Designing a Minibinder Against Nup85

How does a small protein grip a surface that is partly oily and partly charged? This helical site on Nup85, a nuclear pore protein, here from Ditrysia, mixes leucine, valine, methionine and alanine with glutamate and arginine. A binder has to cover the nonpolar groups while leaving the charges either paired or in water. All the structures here are predictions, and every judgment about binding is computed from them rather than measured.

The target sequence is: MFVQTPALAVKISSQTVCAIKSAYHLSGNRIGSALAWAVRGGSARAARRAAQRALLQYTREGTLPAADALLTIGPHMLLADQLVFLAKYCEFHRLYKNRDFKAAGKLLISLLTSKITPDYFWETLLLDTLPLLESDTVIFSAEETCDTMALLAHKGRSLSEEKTELLRLALVRNLARASLAPSEE

The starting 69-residue minibinder is: AYERDERILRAARKYLKFYRKLQRKLRKMRDDPSSSGDDDDDKKFRKEIIKILKEVAKIIFDAVIKRLQ

Structure prediction before any mutation:
Amino acid sequence: MFVQTPALAVKISSQTVCAIKSAYHLSGNRIGSALAWAVRGGSARAARRAAQRALLQYTREGTLPAADALLTIGPHMLLADQLVFLAKYCEFHRLYKNRDFKAAGKLLISLLTSKITPDYFWETLLLDTLPLLESDTVIFSAEETCDTMALLAHKGRSLSEEKTELLRLALVRNLARASLAPSEE
Amino acid sequence: AYERDERILRAARKYLKFYRKLQRKLRKMRDDPSSSGDDDDDKKFRKEIIKILKEVAKIIFDAVIKRLQ
């Protein structure tokens, strides 16, 4: 079917320009700009690609490059699953930085049990549980601890043996703590 | 499936008591001025304790995984 109306033709051209600008910024490693252009153009593919690049950069460098762009996205985060994941993961870091460890722990469990976790991000998510498991305060319940153990067994196969040992030790320690009355710790 | 076998939880609690006892002993050895001379035997002993803690934790972990399946 041909698009003949000037308004539809302008929309298609505008969406195409936004996708091209998103790709241009992504090729220059300007991930926040690439994401902003992808969202403006409504391109799920471009948004997914930019979000994936941000998450991959975090696994390698420990910095999240898209945080400022995510502040302005609002409901447009629903454009792609990996954009939703990135937004929630940034919120996890914000909660952790603000020392809201209980809320950070709940959000991290939500990410761990979600169906939107990218396959390449499981090592990072599992390792993020370690500071919470080692906290003086019991953050994860016995049930949440067991869920994390199952995920380590199924999704943590690429972790080094040293990291796997640290996680197992922290998880078993926390299972015991969480199975006692929390006020008794 | 998820609800816990009390035998596994009891083992985890005994492990926690053992873990805490060993951590306190390890802290005492580090802070004790009488142990400051030659620490090679102390370092080897500390490594062995940590190895045992990891091995017991793996046994308990594997028991939990088996029950979840």

The binder meets the site with two helices and a loop near its N-terminus. Each variant is made from, and compared with, the best design so far, called the parent sequence.

What does Y15F+F61W do? The binder's Y15, in the first helix, rests on target V172, while its F61, in the second, lies against target M149, L152 and R168. Predicted affinity rises, and both swaps enter the parent sequence. F15 adds target R173 to its contacts and W61 adds L171, although binder R13 loses a hydrogen bond to target S179. The larger indole may cover the nonpolar patch more fully, but either swap could be responsible.

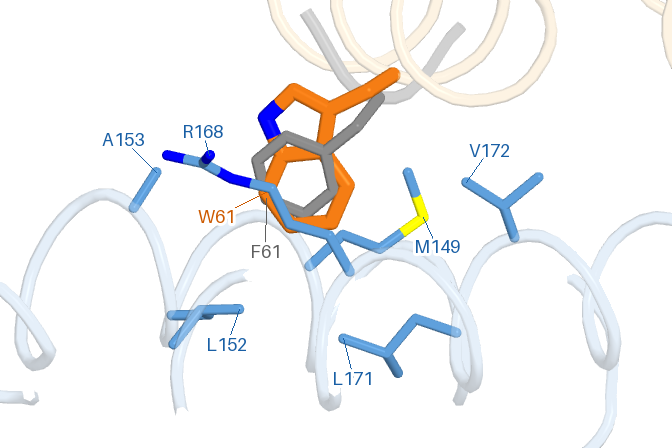
F61W is shown among target M149, L152, R168, L171 and V172, with the old side chain gray, the new one orange and target residues blue. Here and below, any dashes link polar atoms that lie close in one sampled model; the description keeps to bonds found in a majority of the models.

How does Q23W+V64I fare? Q23, in the binder's first helix, has no lasting contact with the target, and V64, in the second, touches target C146 and M149. The variant is predicted to bind much more weakly and is dropped. W23 finds no partner, while I64 trades target C146 for L175. An exposed tryptophan or a crowded isoleucine could be costly, though the contacts do not settle the cause.

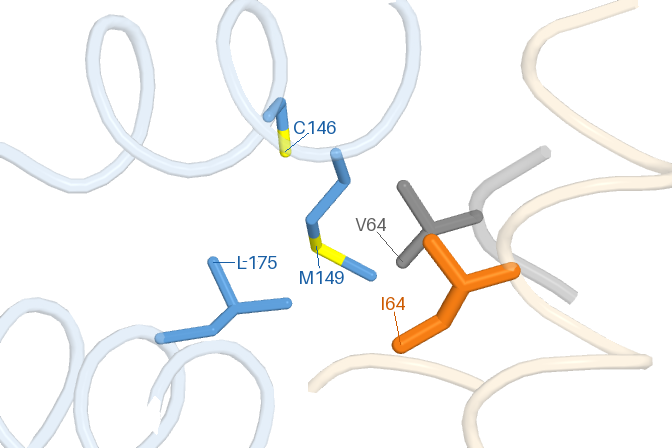
V64I is shown with target C146, M149 and L175.

What about changing both ends of the binder with Y2V+L68M? Y2, in the loop, touches target C146 and hydrogen-bonds to S179; L68, late in the second helix, also touches C146. The pair is predicted to be beneficial and is carried forward. V2 gives up the hydrogen bond but meets target C146 and L175, and M68 reaches both C146 and A150. A compact valine and a flexible methionine may fit this nonpolar area better together.

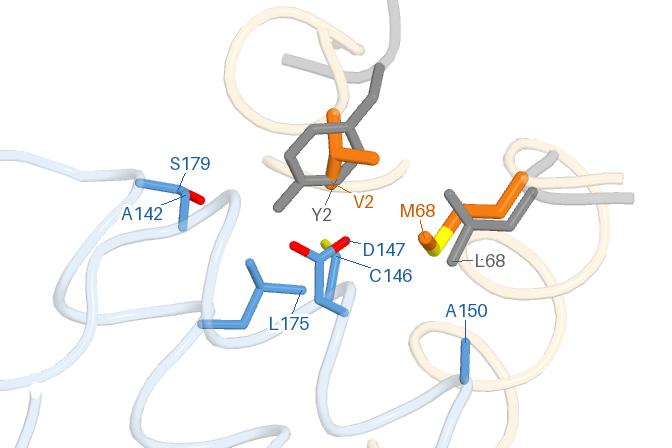
Y2V+L68M is shown with target C146, A150, L175, S179 and their neighbors.

What follows from I60L+K66D in the binder's second helix? I60 leans on target V172, and K66 makes no regular contact. Predicted affinity falls, so the parent sequence stands. L60 still meets V172 and D66 remains off the interface, leaving the loss unexplained by contacts. Altered branching could matter, as could an aspartate, which is generally a poor helix former.

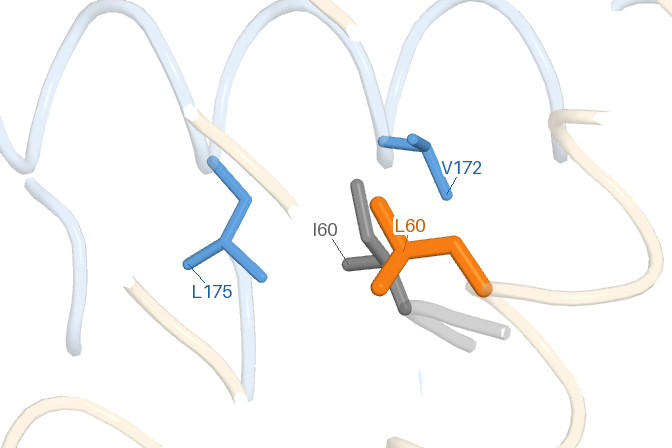
I60L is shown with target V172 and L175.

And I50L+L53W+V56A, in the same helix? Binder L53 only grazes target L169, while I50 and V56 have no consistent target partner. This variant is predicted to bind more tightly and becomes the parent sequence. W53 now lies against L169, L50 brushes target L166 and L169, and A56 stays clear. Better coverage of an oily leucine is a plausible reason, though leucine and alanine also favor helices more than the branched residues they replace.

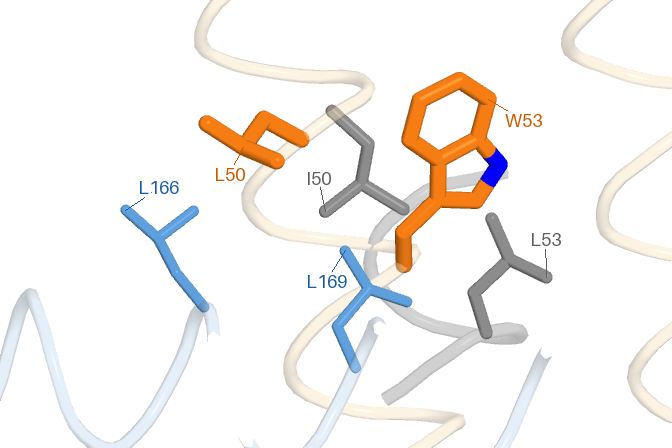
L53W and I50L are shown with target L166 and L169.

How does the interface respond to V2L+R13V? Binder V2 touches target C146. R13, in the first helix, has regained its hydrogen bond to target S179 and lies along L180. Predicted affinity falls sharply, and the variant is set aside. No reliable binding arrangement emerges, so new contacts cannot be assigned. Valine has no side-chain hydrogen-bond donor, which may matter at position 13, but the longer loop residue could contribute too.

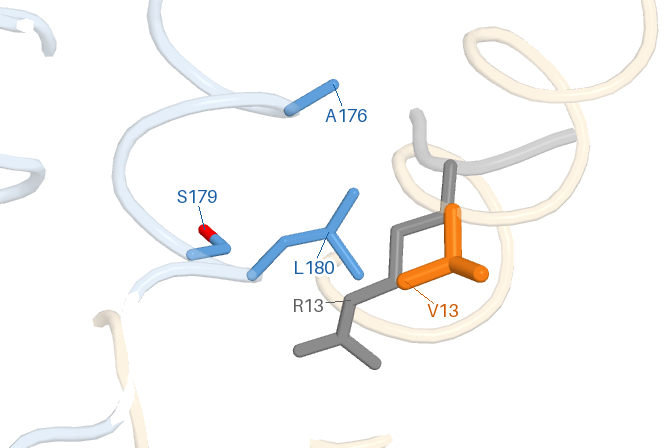
R13V is shown with target A176, S179 and L180.

What is the effect of E3A+A57G? The binder's loop residue E3 touches target A142 and E143, placing two negative charges close together, and A57, in the second helix, sits against target L169 and V172. The swaps are predicted to be strongly deleterious and are not kept. The binder shifts: A3 just brushes target S179, G57 hardly reaches V172, and R13 loses its hydrogen bond. Any relief of repulsion is apparently outweighed, perhaps because glycine removes a snug methyl group and loosens the helix.

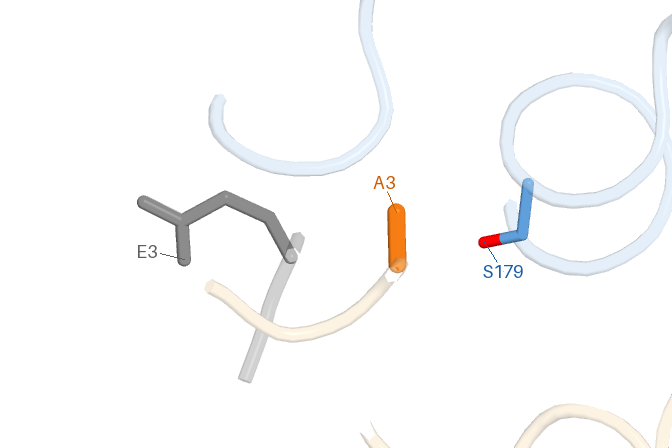
E3A is shown near target S179, with the parent binder overlaid on the variant's pose.

Where does K54N+I60A lead? In the binder's second helix, K54 forms a salt bridge with target E165 and touches L166, while I60 contacts V172. Much weaker binding is predicted, and the parent sequence is retained. The variant's placement is too uncertain to read. Asparagine cannot supply the positive charge and alanine offers less nonpolar surface, so either may be to blame.

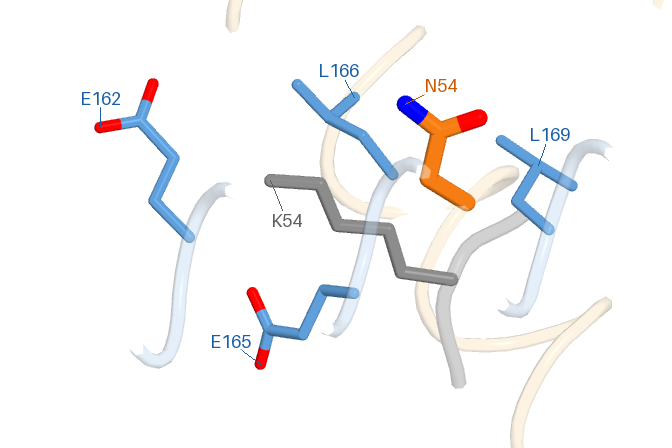
K54N is shown near target E162, E165, L166 and L169, with the variant overlaid on the parent's pose.

What happens with V2I+K54N? Again binder V2 starts against target C146, and K54 is paired with target E165. Predicted affinity falls steeply, and neither swap is adopted. I2 keeps C146, but N54 only skims target E165 and L169, and R13's hydrogen bond disappears. Losing the salt bridge would fit both variants containing K54N, although neither tests that swap alone.

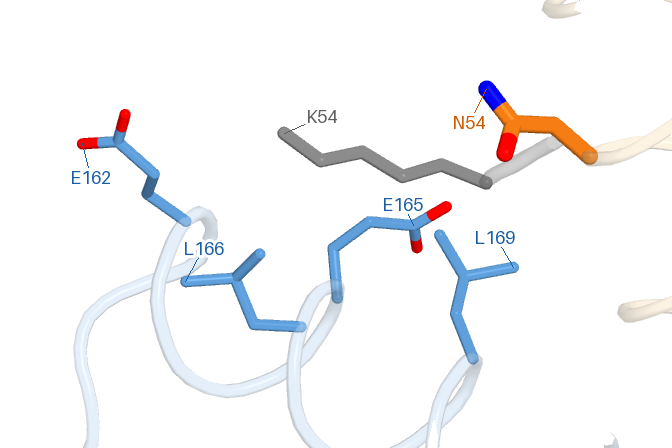
K54N is shown with target E162, E165, L166 and L169.

What of E3R+K58I? Binder E3 adjoins target A142 and the like-charged E143, and K58, in the second helix, lies against target R168. This combination is predicted to be highly deleterious and is discarded. It yields no trustworthy model of the complex. Both swaps remove a pairing of like charges, so simple charge counting does not explain the result.

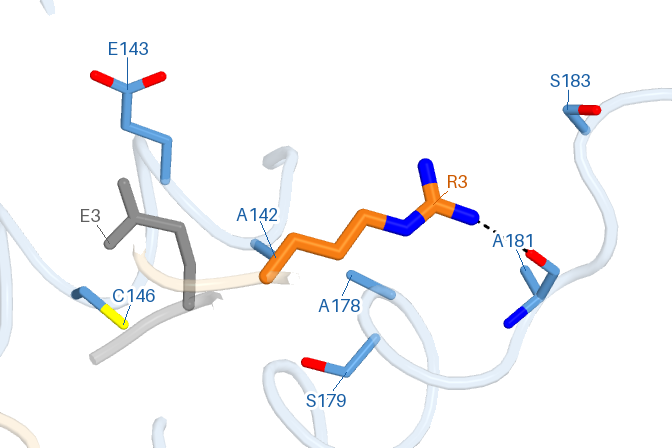
E3R is shown with target A142, E143, C146, S179 and nearby residues.

How does L9M+R13K+A57G compare? Binder L9, in the first helix, touches target L175 and S179; R13 engages S179 and L180; A57 meets L169 and V172. The variant is predicted to bind far more weakly, leaving the parent sequence unchanged. Its position on the target is unresolved. Two of these swaps look conservative, yet together the three may disturb the fit of both helices.

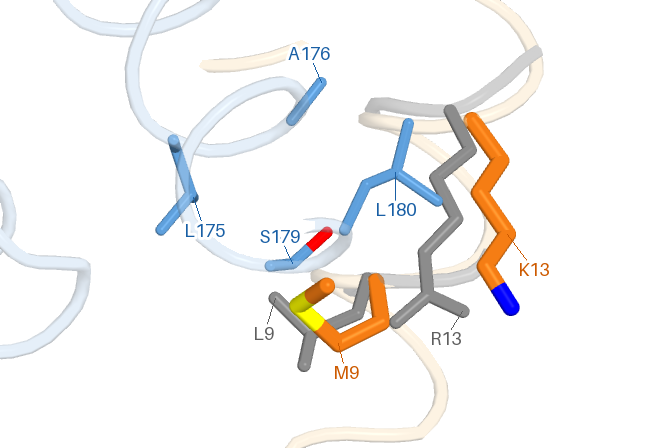
L9M and R13K are shown near target L175, A176, S179 and L180, with the variant overlaid on the parent's pose.

What comes of A12K+R13E+A57M? Binder A12, in the first helix, faces target A176, R13 bonds to S179, and A57 lies against L169 and V172. There is a large fall in predicted affinity, and the swaps are rejected. Without a dependable bound structure, the reasons are tentative: long side chains may not fit where the alanines sit, and glutamate cannot donate arginine's hydrogen bond.

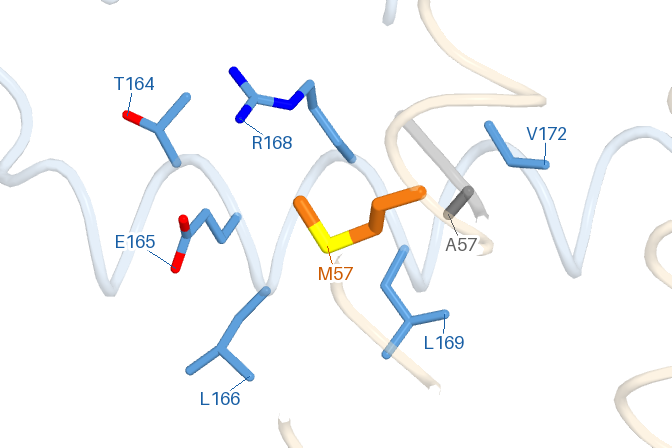
A57M is shown near target E165, R168, L169 and V172, with the variant overlaid on the parent's pose.

What does F15Y+R20I bring to the first helix? Binder F15 now touches target L169, V172 and R173, while R20 makes glancing contact with R177. Binding is predicted to be much weaker, so the parent sequence stays. The complex cannot be modelled with confidence. A hydroxyl may be unwelcome at position 15, consistent with the earlier gain that included Y15F, but R20I clouds the comparison.

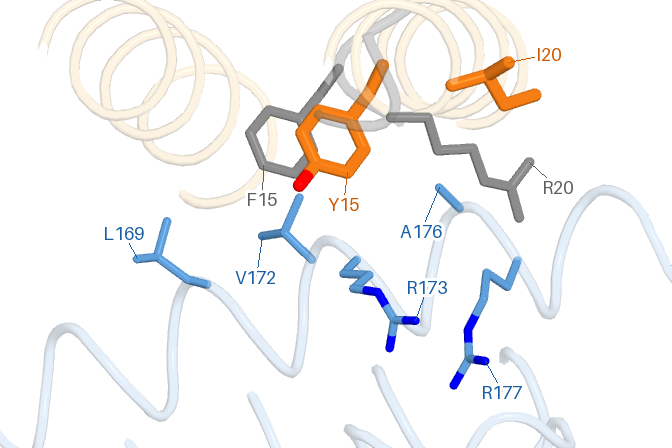
F15Y+R20I is shown with target L169, V172, R173, A176 and R177.

How do things change with E3A+R13K? Binder E3 contacts target A142 and E143, and R13 contacts S179 and L180. Predicted affinity falls, and the variant is not taken up. A3 retains only A142; K13 keeps L180 but lacks the hydrogen bond, and binder L9 loses target L175 and S179. Arginine's reach and hydrogen-bonding geometry may help seat this end of the helix in a way that charge alone cannot.

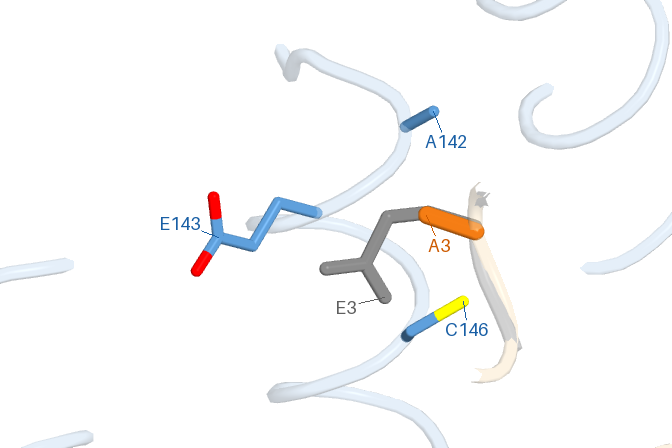
E3A is shown with target A142, E143 and C146.

And V2L+K54E+K58G? Binder V2 meets target C146, K54 pairs with E165, and K58 flanks R168. The set is predicted to be severely deleterious and is left behind. No convincing complex forms in the prediction. E54 would put a negative charge beside target E165, and G58 may destabilize the helix, but their shares cannot be separated from that of V2L.

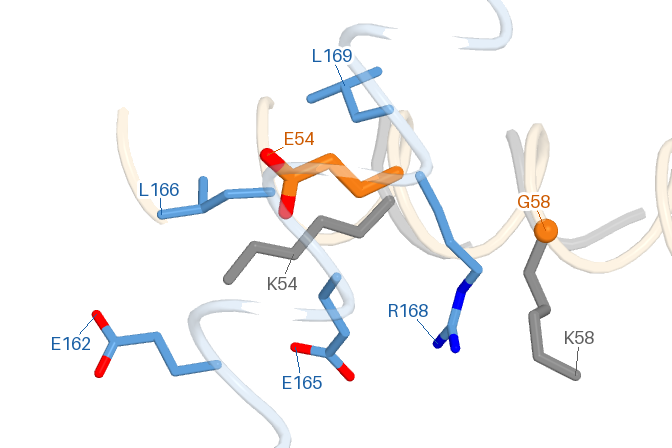
K54E and K58G are shown near target E165, L166, R168 and L169, with the variant overlaid on the parent's pose.

The best design overall therefore carries Y2V+Y15F+I50L+L53W+V56A+F61W+L68M. It has a confidently modelled interface and is predicted to bind far more tightly than the starting design.

Its sequence is: AVERDERILRAARKFLKFYRKLQRKLRKMRDDPSSSGDDDDDKKFRKEILKIWKEAAKIIWDAVIKRMQ

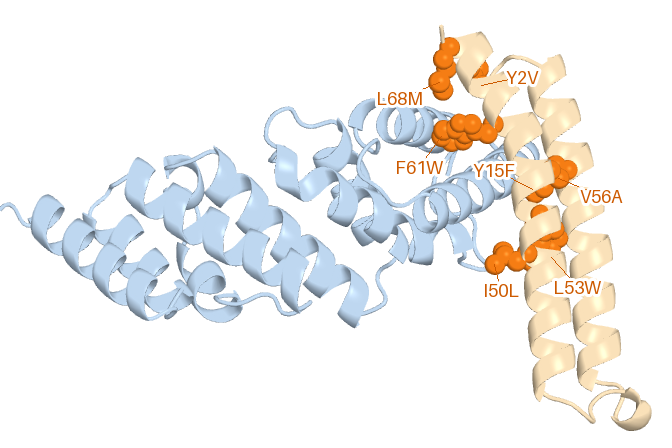
The whole final complex is shown with the target pale blue, the binder pale orange and side chains that differ from the start as orange spheres.

So what does this target want? The predictions favor broad nonpolar coverage: binder W61 against target M149, L152 and L171, F15 against L169 and V172, W53 on L169, and V2 and M68 around C146. They favor keeping small alanines at binder positions 12 and 57, alongside the nonpolar L9, L16, I60 and V64. Among the polar contacts, they favor binder K54 paired with target E165 and R13 hydrogen-bonded to target S179.

The predictions disfavor glycine in the second helix, bulk at those alanine positions, and replacing binder E3 or K58 merely because a like charge is near. Since every variant combines swaps, these preferences are inferences about individual positions, with the most repeated support for retaining R13, K54 and A57.